The target is a DUF3597 domain-containing protein from Sphingomonadaceae.

Target sequence: MIVAIFDQITRMITDAAKAGTRVPGARPASGGLAGAAGSGSRLDGVDVEAILAAKEAAKGGKYNWRTSIADLMRLLDLDPSLDNRKELASELGYTGALDGSAEMNIWLHRQVMAKLGEHGGQVPAELKD

Starting binder: SKEKRKIERKIKRRIRQLRKLIRRLKKKIKKTKNKDDRKELKYYLLILQNELNFLETYDPNYPLDEAKQELKFAKKDLKKAKKALKKIKN

The two are predicted to dock like this:
């Protein structure tokens, strides 16, 4: 079964949350993701901005994940190739040209952030609009 | 490969052009009081920042056709942003 790219994004965020909140004796103590891996898409109150910022710091590089879908995907160890971005655009319902333009990529980033919020993530309002 | 090196030089040139125009956009946004004009300028700023990001993170292992396409988008977007800068008065 082909895993939707958005679901892959969600999984990478939940995996990062689990790694950042491992508390001895509390399994898993991720502040809201404990044992909730069944749906794979529930973020259960995870602070998405904090998780992404922490992951950026851990990688030691600069990732413009607040404004760039390509950097967001690279930060989460996903390939931001044109083919993958087109697939993500189709998954999310983009109605413009599937051509990799900045217009498509900006829309993609906004939609991903909005959907992360719909799936229970805490996402600052300026990233969703 | 000669063609790959030519494309890489074009990428470096486009990055310089994008950085210059991004600086101009940021300065213009600070001076612009009309809310609709500021919103338009901020939109082009976001577009150019996205183009710059793709070119700065270009992976030489990606297909050459993708690099050529990104260069074409960057050129087109630079022209649009320059037009907006000329159109919008302080």
């Amino acid at each position: 079964m082909i895993v939707a790219i958005f679901d892959q994004i969600t999984r990478m965020i939940t995996d990062a949350a689990k790694a950042g909140t491992r508390v001895p004796g509390a399994r898993p103590a991720s502040g809201g993701l404990a044992g909730a891996a069944g749906s794979g898409s529930r973020l259960d109150g995870v602070d998405v901005e904090a998780i992404l910022a922490a992951k950026e710091a851990a990688k030691g590089g600069k990732y413009n994940w607040r404004t760039s879908i390509a950097d967001l995907m690279r930060l989460l160890d996903l390939d931001p190739s044109l083919d993958n971005r087109k697939e993500l655009a189709s998954e999310l319902g983009y109605t413009g040209a599937l051509d990799g333009s900045a217009e498509m990529n900006i829309w993609l980033h906004r939609q991903v952030m909005a959907k992360l919020g719909e799936h229970g993530g805490q996402v600052p309002a300026e990233l969703k609009d | 490969s000669k063609e790959k090196r030519k494309i890489e030089r074009k990428i470096k040139r486009r990055i310089r052009q994008l950085r210059k125009l991004i600086r101009r956009l940021k300065k213009k946004i600070k001076k612009t009081k009309n809310k609709d004009d500021r919103k338009e300028l901020k939109y082009y700023l976001l577009i150019l920042q996205n183009e710059l990001n793709f070119l700065e993170t270009y992976d030489p292992n990606y297909p050459l056709d993708e690099a050529k396409q990104e260069l074409k988008f960057a050129k087109k977007d630079l022209k649009k942003a320059k037009k907006a800068l000329k159109k919008i008065k302080n």

Nothing here was measured: the structures and the outcomes are all computational predictions.

In the binder's second helix, F54 rests against the target's A70, R85 and N105. Is there any binding benefit from F54V? Yes, a predicted benefit, and this variant becomes the parent for the next trial. Valine only grazes the target's N105, while the binder's Y62 gains packing against target D79. The bulky ring may have kept the two surfaces from settling together.

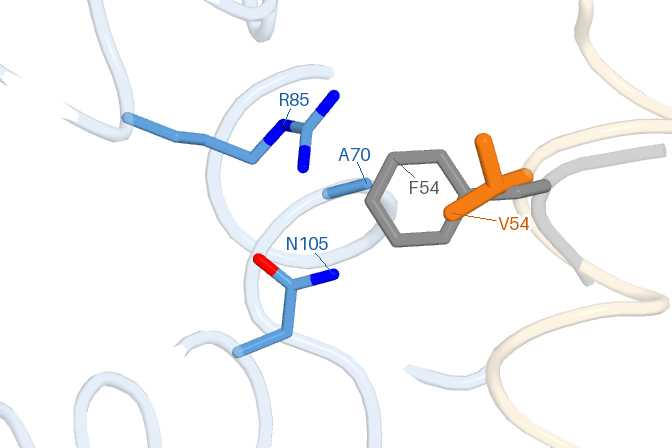
F54V, with the old side chain in gray, the new one in orange, and target residues A70, R85 and N105 in blue. Here and below, any dashes link polar atoms that lie close in one sampled model; a bond that most other predictions lack is treated as absent in the text.

On the same helix, L46 leans on the target's I106. Is the L46K variant's predicted binding stronger or weaker? Neither; it is about equal, so the parent stays. Lysine's long carbon chain still reaches I106 and may stand in for leucine, although its positive charge ends up near the target's R110.

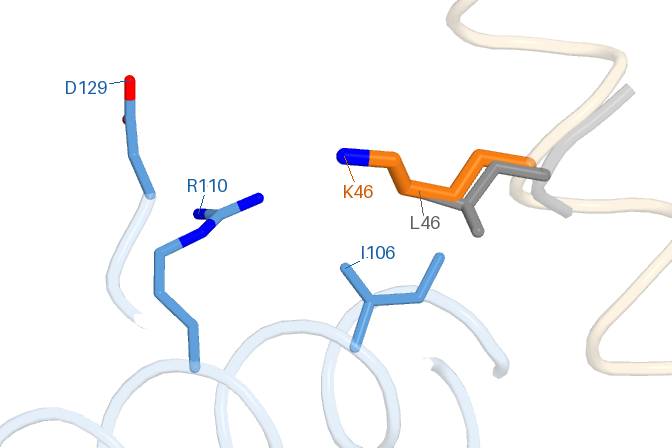
L46K beside target residues I106, R110 and D129.

The binder's E51, also in helix 2, touches target A102. Does E51L help or hurt? It hurts in the model. Leucine keeps that contact, so the contacts alone don't explain the loss.

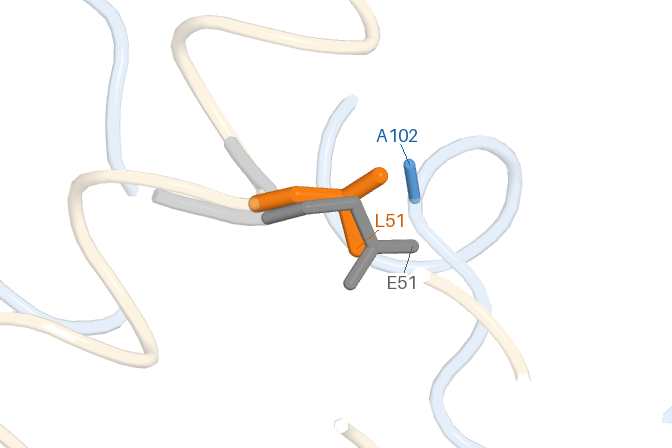
E51L next to the target's A102.

The binder's loop residue Y62 hydrogen-bonds to target D79 and the S81 backbone. Nearby in helix 3, E66 lies against target S81 and L82 and bonds to the L82 backbone. Do Y62E and E66G together weaken the interaction? Yes, they are predicted to. E62 picks up a bond to the L82 backbone, but the tyrosine's contacts vanish and glycine hardly reaches L82. Either change could be responsible.

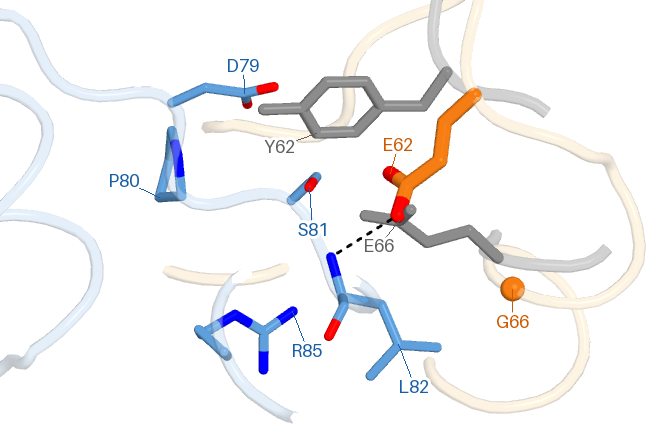
Y62E and E66G with target residues D79, S81 and L82.

Back in helix 2, T57 sits against the target's R74. Any binding benefit from T57S? No benefit and no harm are predicted, and the parent keeps threonine. Serine still meets R74, which suggests that threonine's extra methyl group is dispensable.

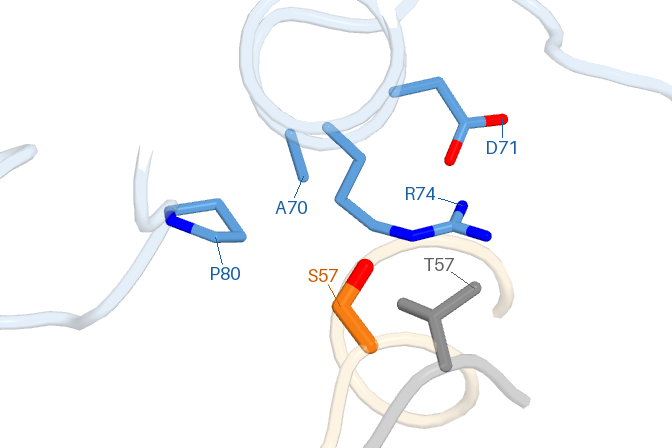
T57S among target residues D71, R74 and P80.

F73, in the binder's third helix, lies across the target's D99, G100 and S101 loop. Which word fits the F73R variant's binding, stronger or weaker? Much weaker, according to the prediction. Arginine hydrogen-bonds to the D99 and G100 backbone, but the binder's Q69 loses its own bond to D99. A flexible, charged side chain is probably a poor substitute for a flat ring covering this loop.

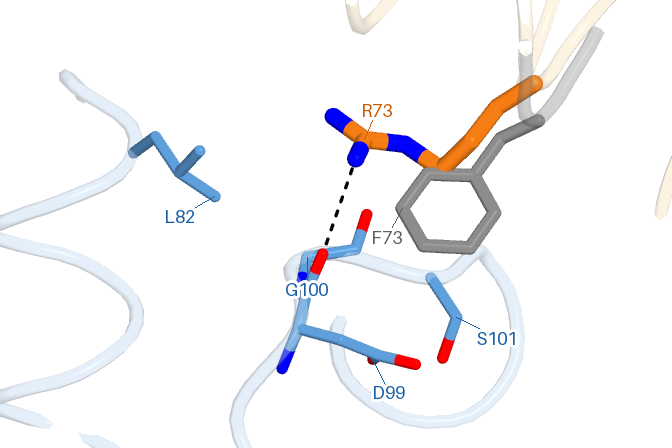
F73R against target residues D99, G100 and S101.

Returning to the binder's L46 and its contact with target I106, does L46M help or hurt? Neither, in the model, so leucine stays. Methionine touches both I106 and the target's R110, but the added reach appears to be worth little.

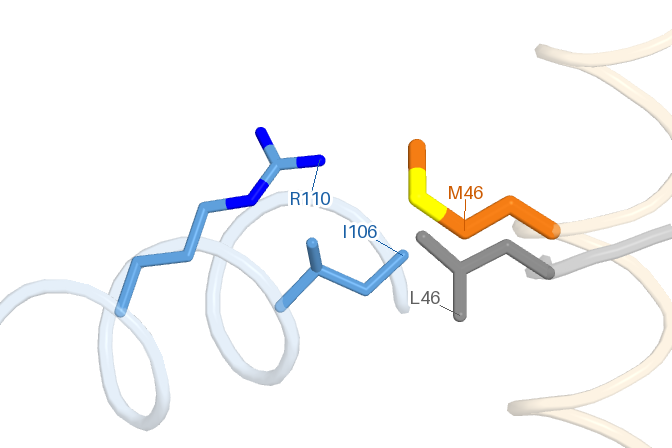
L46M with the target's I106 and R110.

In binder helix 2, N53 hydrogen-bonds to target S68 and D71, while F73 in helix 3 covers the target's D99 loop. Does combining N53Q with F73Y weaken the interaction? Yes, the predicted loss is large. Glutamine touches target N64 and S68 but makes neither of the old bonds. Tyrosine keeps the loop packing and adds bonds to D99. The lost bonds are a plausible cause, though this trial cannot separate the two changes.

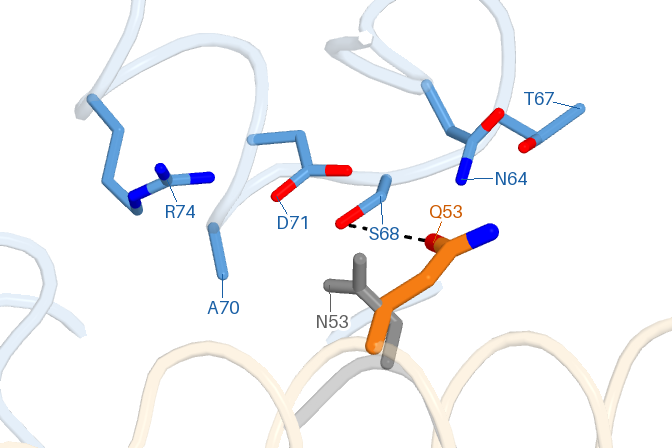
N53Q near target residues N64, S68 and D71.

The binder's L46 touches target I106, and its E70, in helix 3, forms a salt bridge with target R85. Any benefit from L46P plus E70L? None. The pair is a predicted liability. Both new residues make only glancing contact with those partners, and the salt bridge is gone. Losing the charge pair could matter, as could proline's tendency to disrupt a helix.

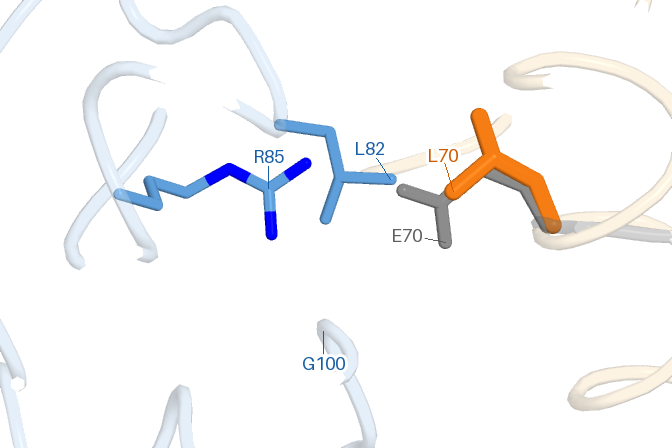
E70L beside target residues L82, R85 and G100.

In the parent, N50 of helix 2 touches target A102 and hydrogen-bonds to N105. Is binding stronger or weaker with N50Y? It is predicted to be weaker. Tyrosine keeps a bond to N105 and reaches target I106, but the binder shifts position and its N53 loses the bonds to target S68 and D71. The ring seems too large to fit without disturbing its neighbors.

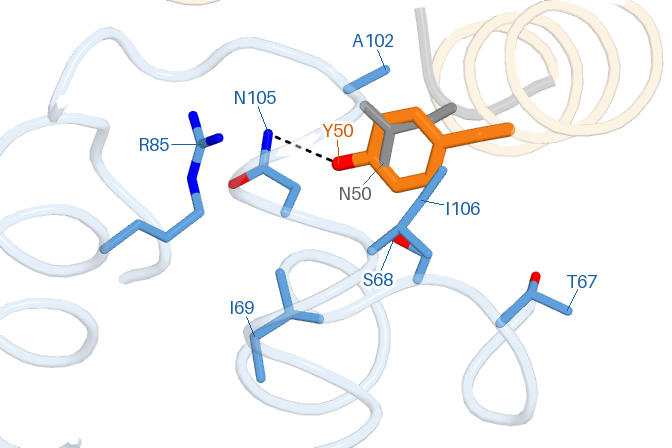
N50Y with target residues A102, N105 and I106.

The parent's N53 still has those bonds to target S68 and D71. Does N53S help or hurt? It helps in the model, and this variant is the new parent. Serine keeps only the D71 bond, so extra bonding doesn't explain the gain. A shorter polar side chain may simply fit this spot more comfortably.

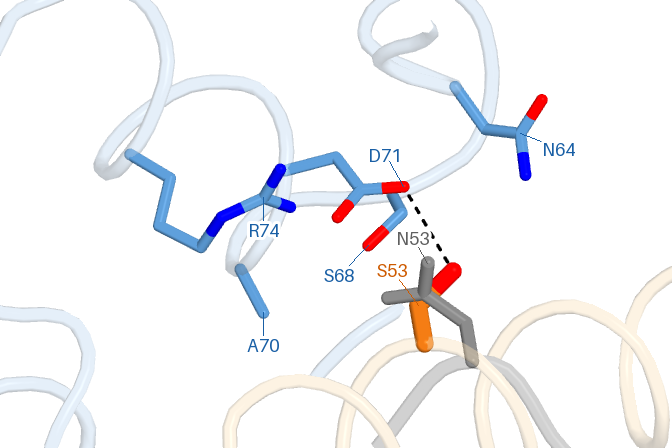
N53S facing the target's S68 and D71.

The binder's E51 rests on target A102. Does E51Q weaken the interaction? No, the computed interaction is essentially unaffected, and the parent is unchanged. Glutamine makes the same contact. Since leucine fared worse, polarity may matter more here than negative charge.

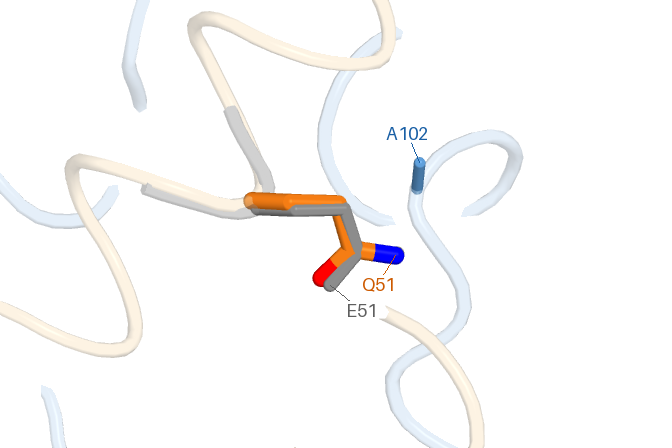
E51Q alongside target residue A102.

With the binder's E51 on target A102 and its T57 on target R74 and P80, is there any benefit from making E51Q and T57S together? Yes, a predicted benefit, and both pass into the parent. Q51 keeps A102, S57 keeps only R74, and the binder's N50 gains contact with target S68. Each change was neutral alone, T57S in an earlier parent, so the gain may depend on the combination. The contacts offer no clear reason.

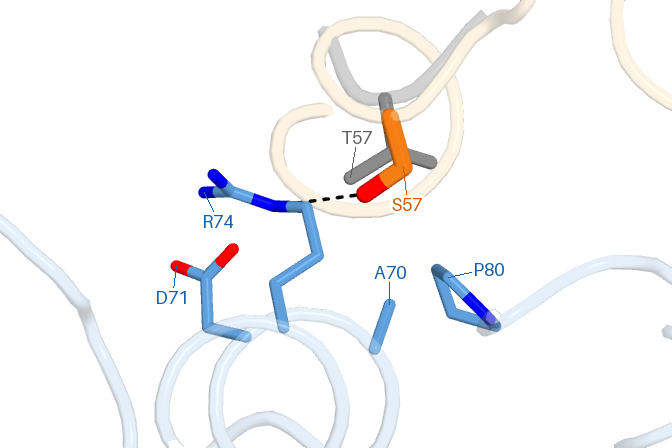
T57S with target residues A70, D71, R74 and P80.

The binder's N50 now hydrogen-bonds to the backbone of target T67 and touches S68. Stronger or weaker with N50L? Predicted binding is much weaker. Leucine contacts target S68 and I106, but its side chain cannot form a hydrogen bond. As the two residues are similar in size, the missing polar group is the likely problem.

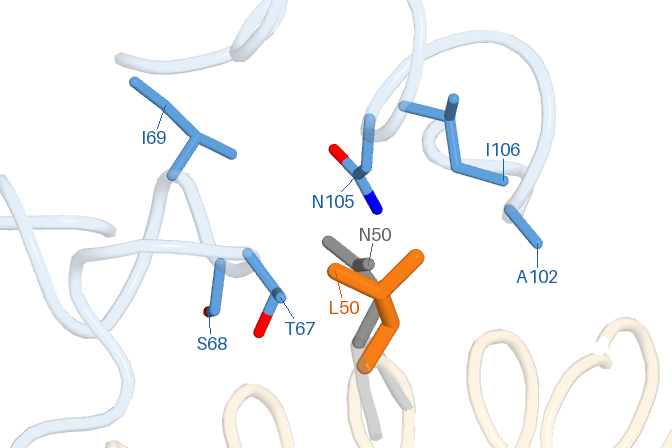
N50L near target residues T67, S68 and I106.

Like N50 with target T67, the binder's Q69 in helix 3 bonds to the target's backbone, at D99. Do N50Q and Q69K together help or hurt? They hurt, the model says. Glutamine keeps the T67 bond and adds contacts with target A102, N105 and I106, while lysine loses the D99 bond and only brushes target L82. The binder's Y62 also lets go of target D79. The added packing apparently cannot offset these losses, though neither change can be singled out.

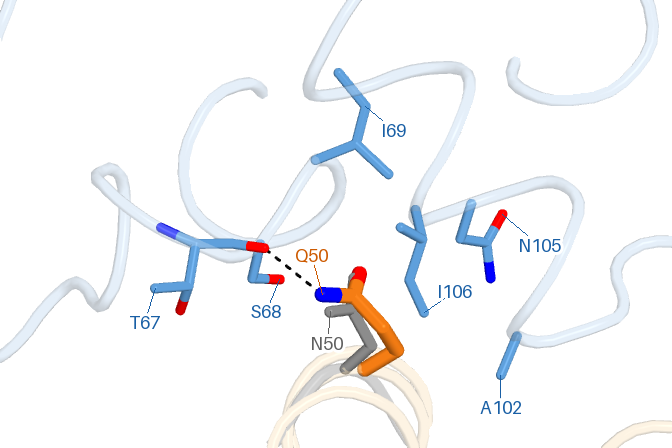
N50Q among target residues T67, S68, A102, N105 and I106.

The binder's E66 lies on target S81 and L82 and bonds to the L82 backbone, close to the similarly charged D83. Does E66L weaken the interaction? Yes, the modelled interaction weakens sharply. Leucine removes the like-charge pairing and still touches L82, but the backbone bond goes, and the binder's Y62 trades target D79 for L82. That network of polar contacts probably outweighs any repulsion.

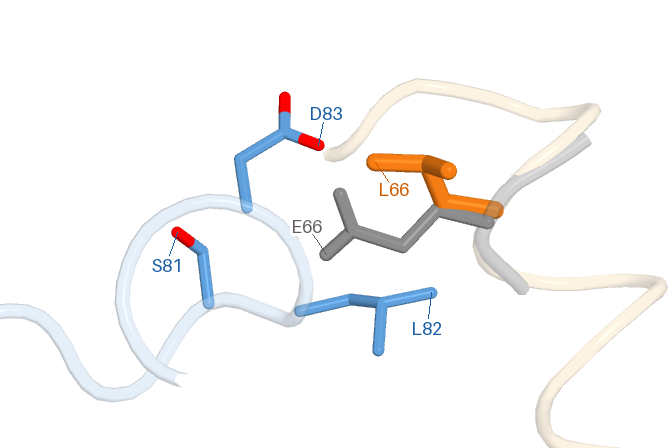
E66L beside the target's S81, L82 and D83.

In helix 2, S53 bonds to target S68 and D71, and V54 now rests on target R85. Any benefit from S53N with V54I? None. Together they are a serious predicted liability. Asparagine bonds to target N64 and S68 but no longer to D71, isoleucine stays on R85, and the binder's Y62 loses target D79. Both changes add bulk where smaller residues did better, so crowding is a reasonable guess.

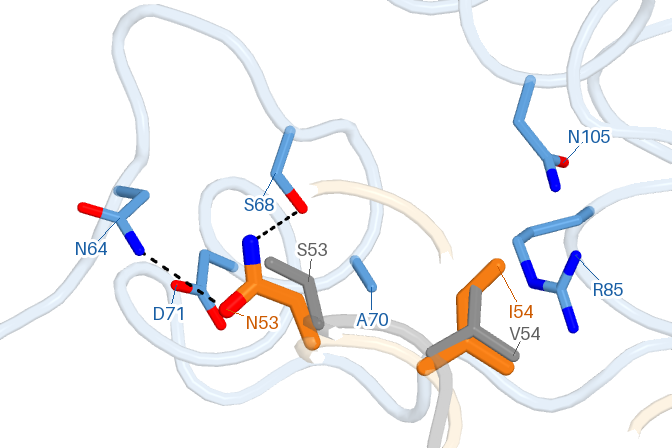
S53N and V54I with target residues N64, S68, D71 and R85.

The binder's S57 touches target R74, while its D77, in helix 3, just skims target A102. Is binding stronger or weaker with S57Q and D77V? Far weaker, by prediction. Glutamine keeps R74 and adds a bond to target D71, valine remains at the fringe of A102, and the binder's K80 gains a salt bridge with target E103. However, binder S53 loses its bond to target S68. The longer glutamine may disturb that patch, but D77V could also contribute.

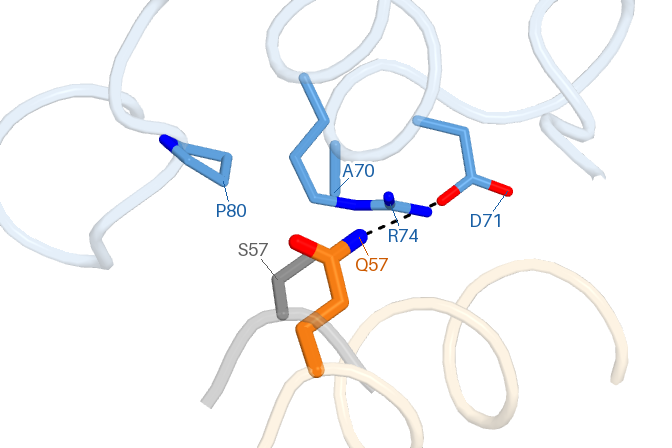
S57Q next to target residues D71 and R74.

The parent's L46 lies against target T67 and I106. Does L46Y help or hurt? It is predicted to hurt. Tyrosine keeps both partners, so the contacts give no obvious cause. Because lysine and methionine were tolerated, a rigid ring may be harder to accommodate than a flexible chain.

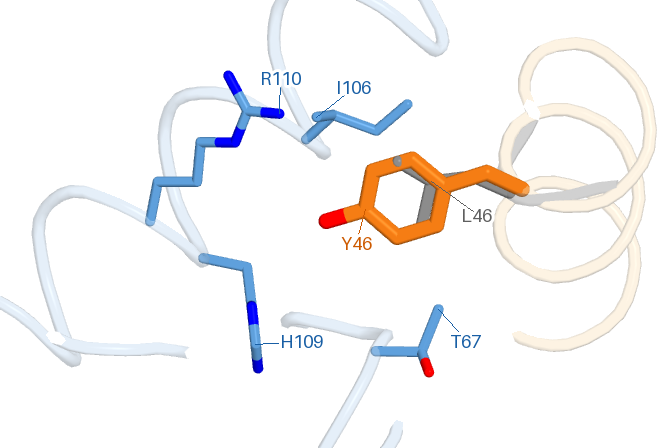
L46Y with target residues T67, I106, H109 and R110.

The best design carries E51Q, N53S, F54V and T57S, and its predicted binding is far better than that of the starting binder.

Final sequence: SKEKRKIERKIKRRIRQLRKLIRRLKKKIKKTKNKDDRKELKYYLLILQNQLSVLESYDPNYPLDEAKQELKFAKKDLKKAKKALKKIKN

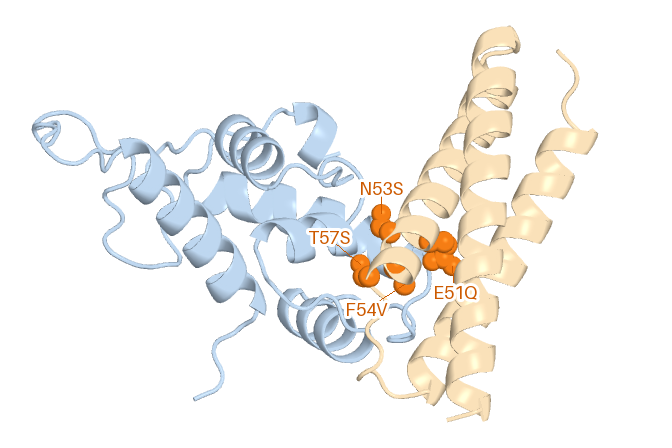
The final complex, with the target in pale blue, the binder in pale orange and the changed side chains as orange spheres.

So what does this target want from a binder? Along helix 2, the predictions favor small side chains: serine at 53 to bond with target S68 and D71, valine at 54 against target R85, and serine at 57 against target R74, the last in combination with glutamine at 51. Position 50 does best as asparagine, compact and able to bond to the target's T67 backbone. Position 51 seems to prefer a polar residue, and 46 a leucine or a flexible chain against target I106.

Beyond that helix, the predictions favor keeping the binder's Y62 and E66 on the target's D79 to L82 stretch, Q69 bonded to the target's D99 backbone, E70 paired with target R85, and phenylalanine at 73 over the target's D99 to S101 loop. The evidence is most direct for E66 and F73, since the others were changed only in pairs. The predictions argue against aromatic rings at 46, 50 and 54, leucine at 50, 51 and 66, and arginine at 73. They also caution against adding contacts for their own sake, because several larger side chains gained partners in designs that lost existing hydrogen bonds and fared worse.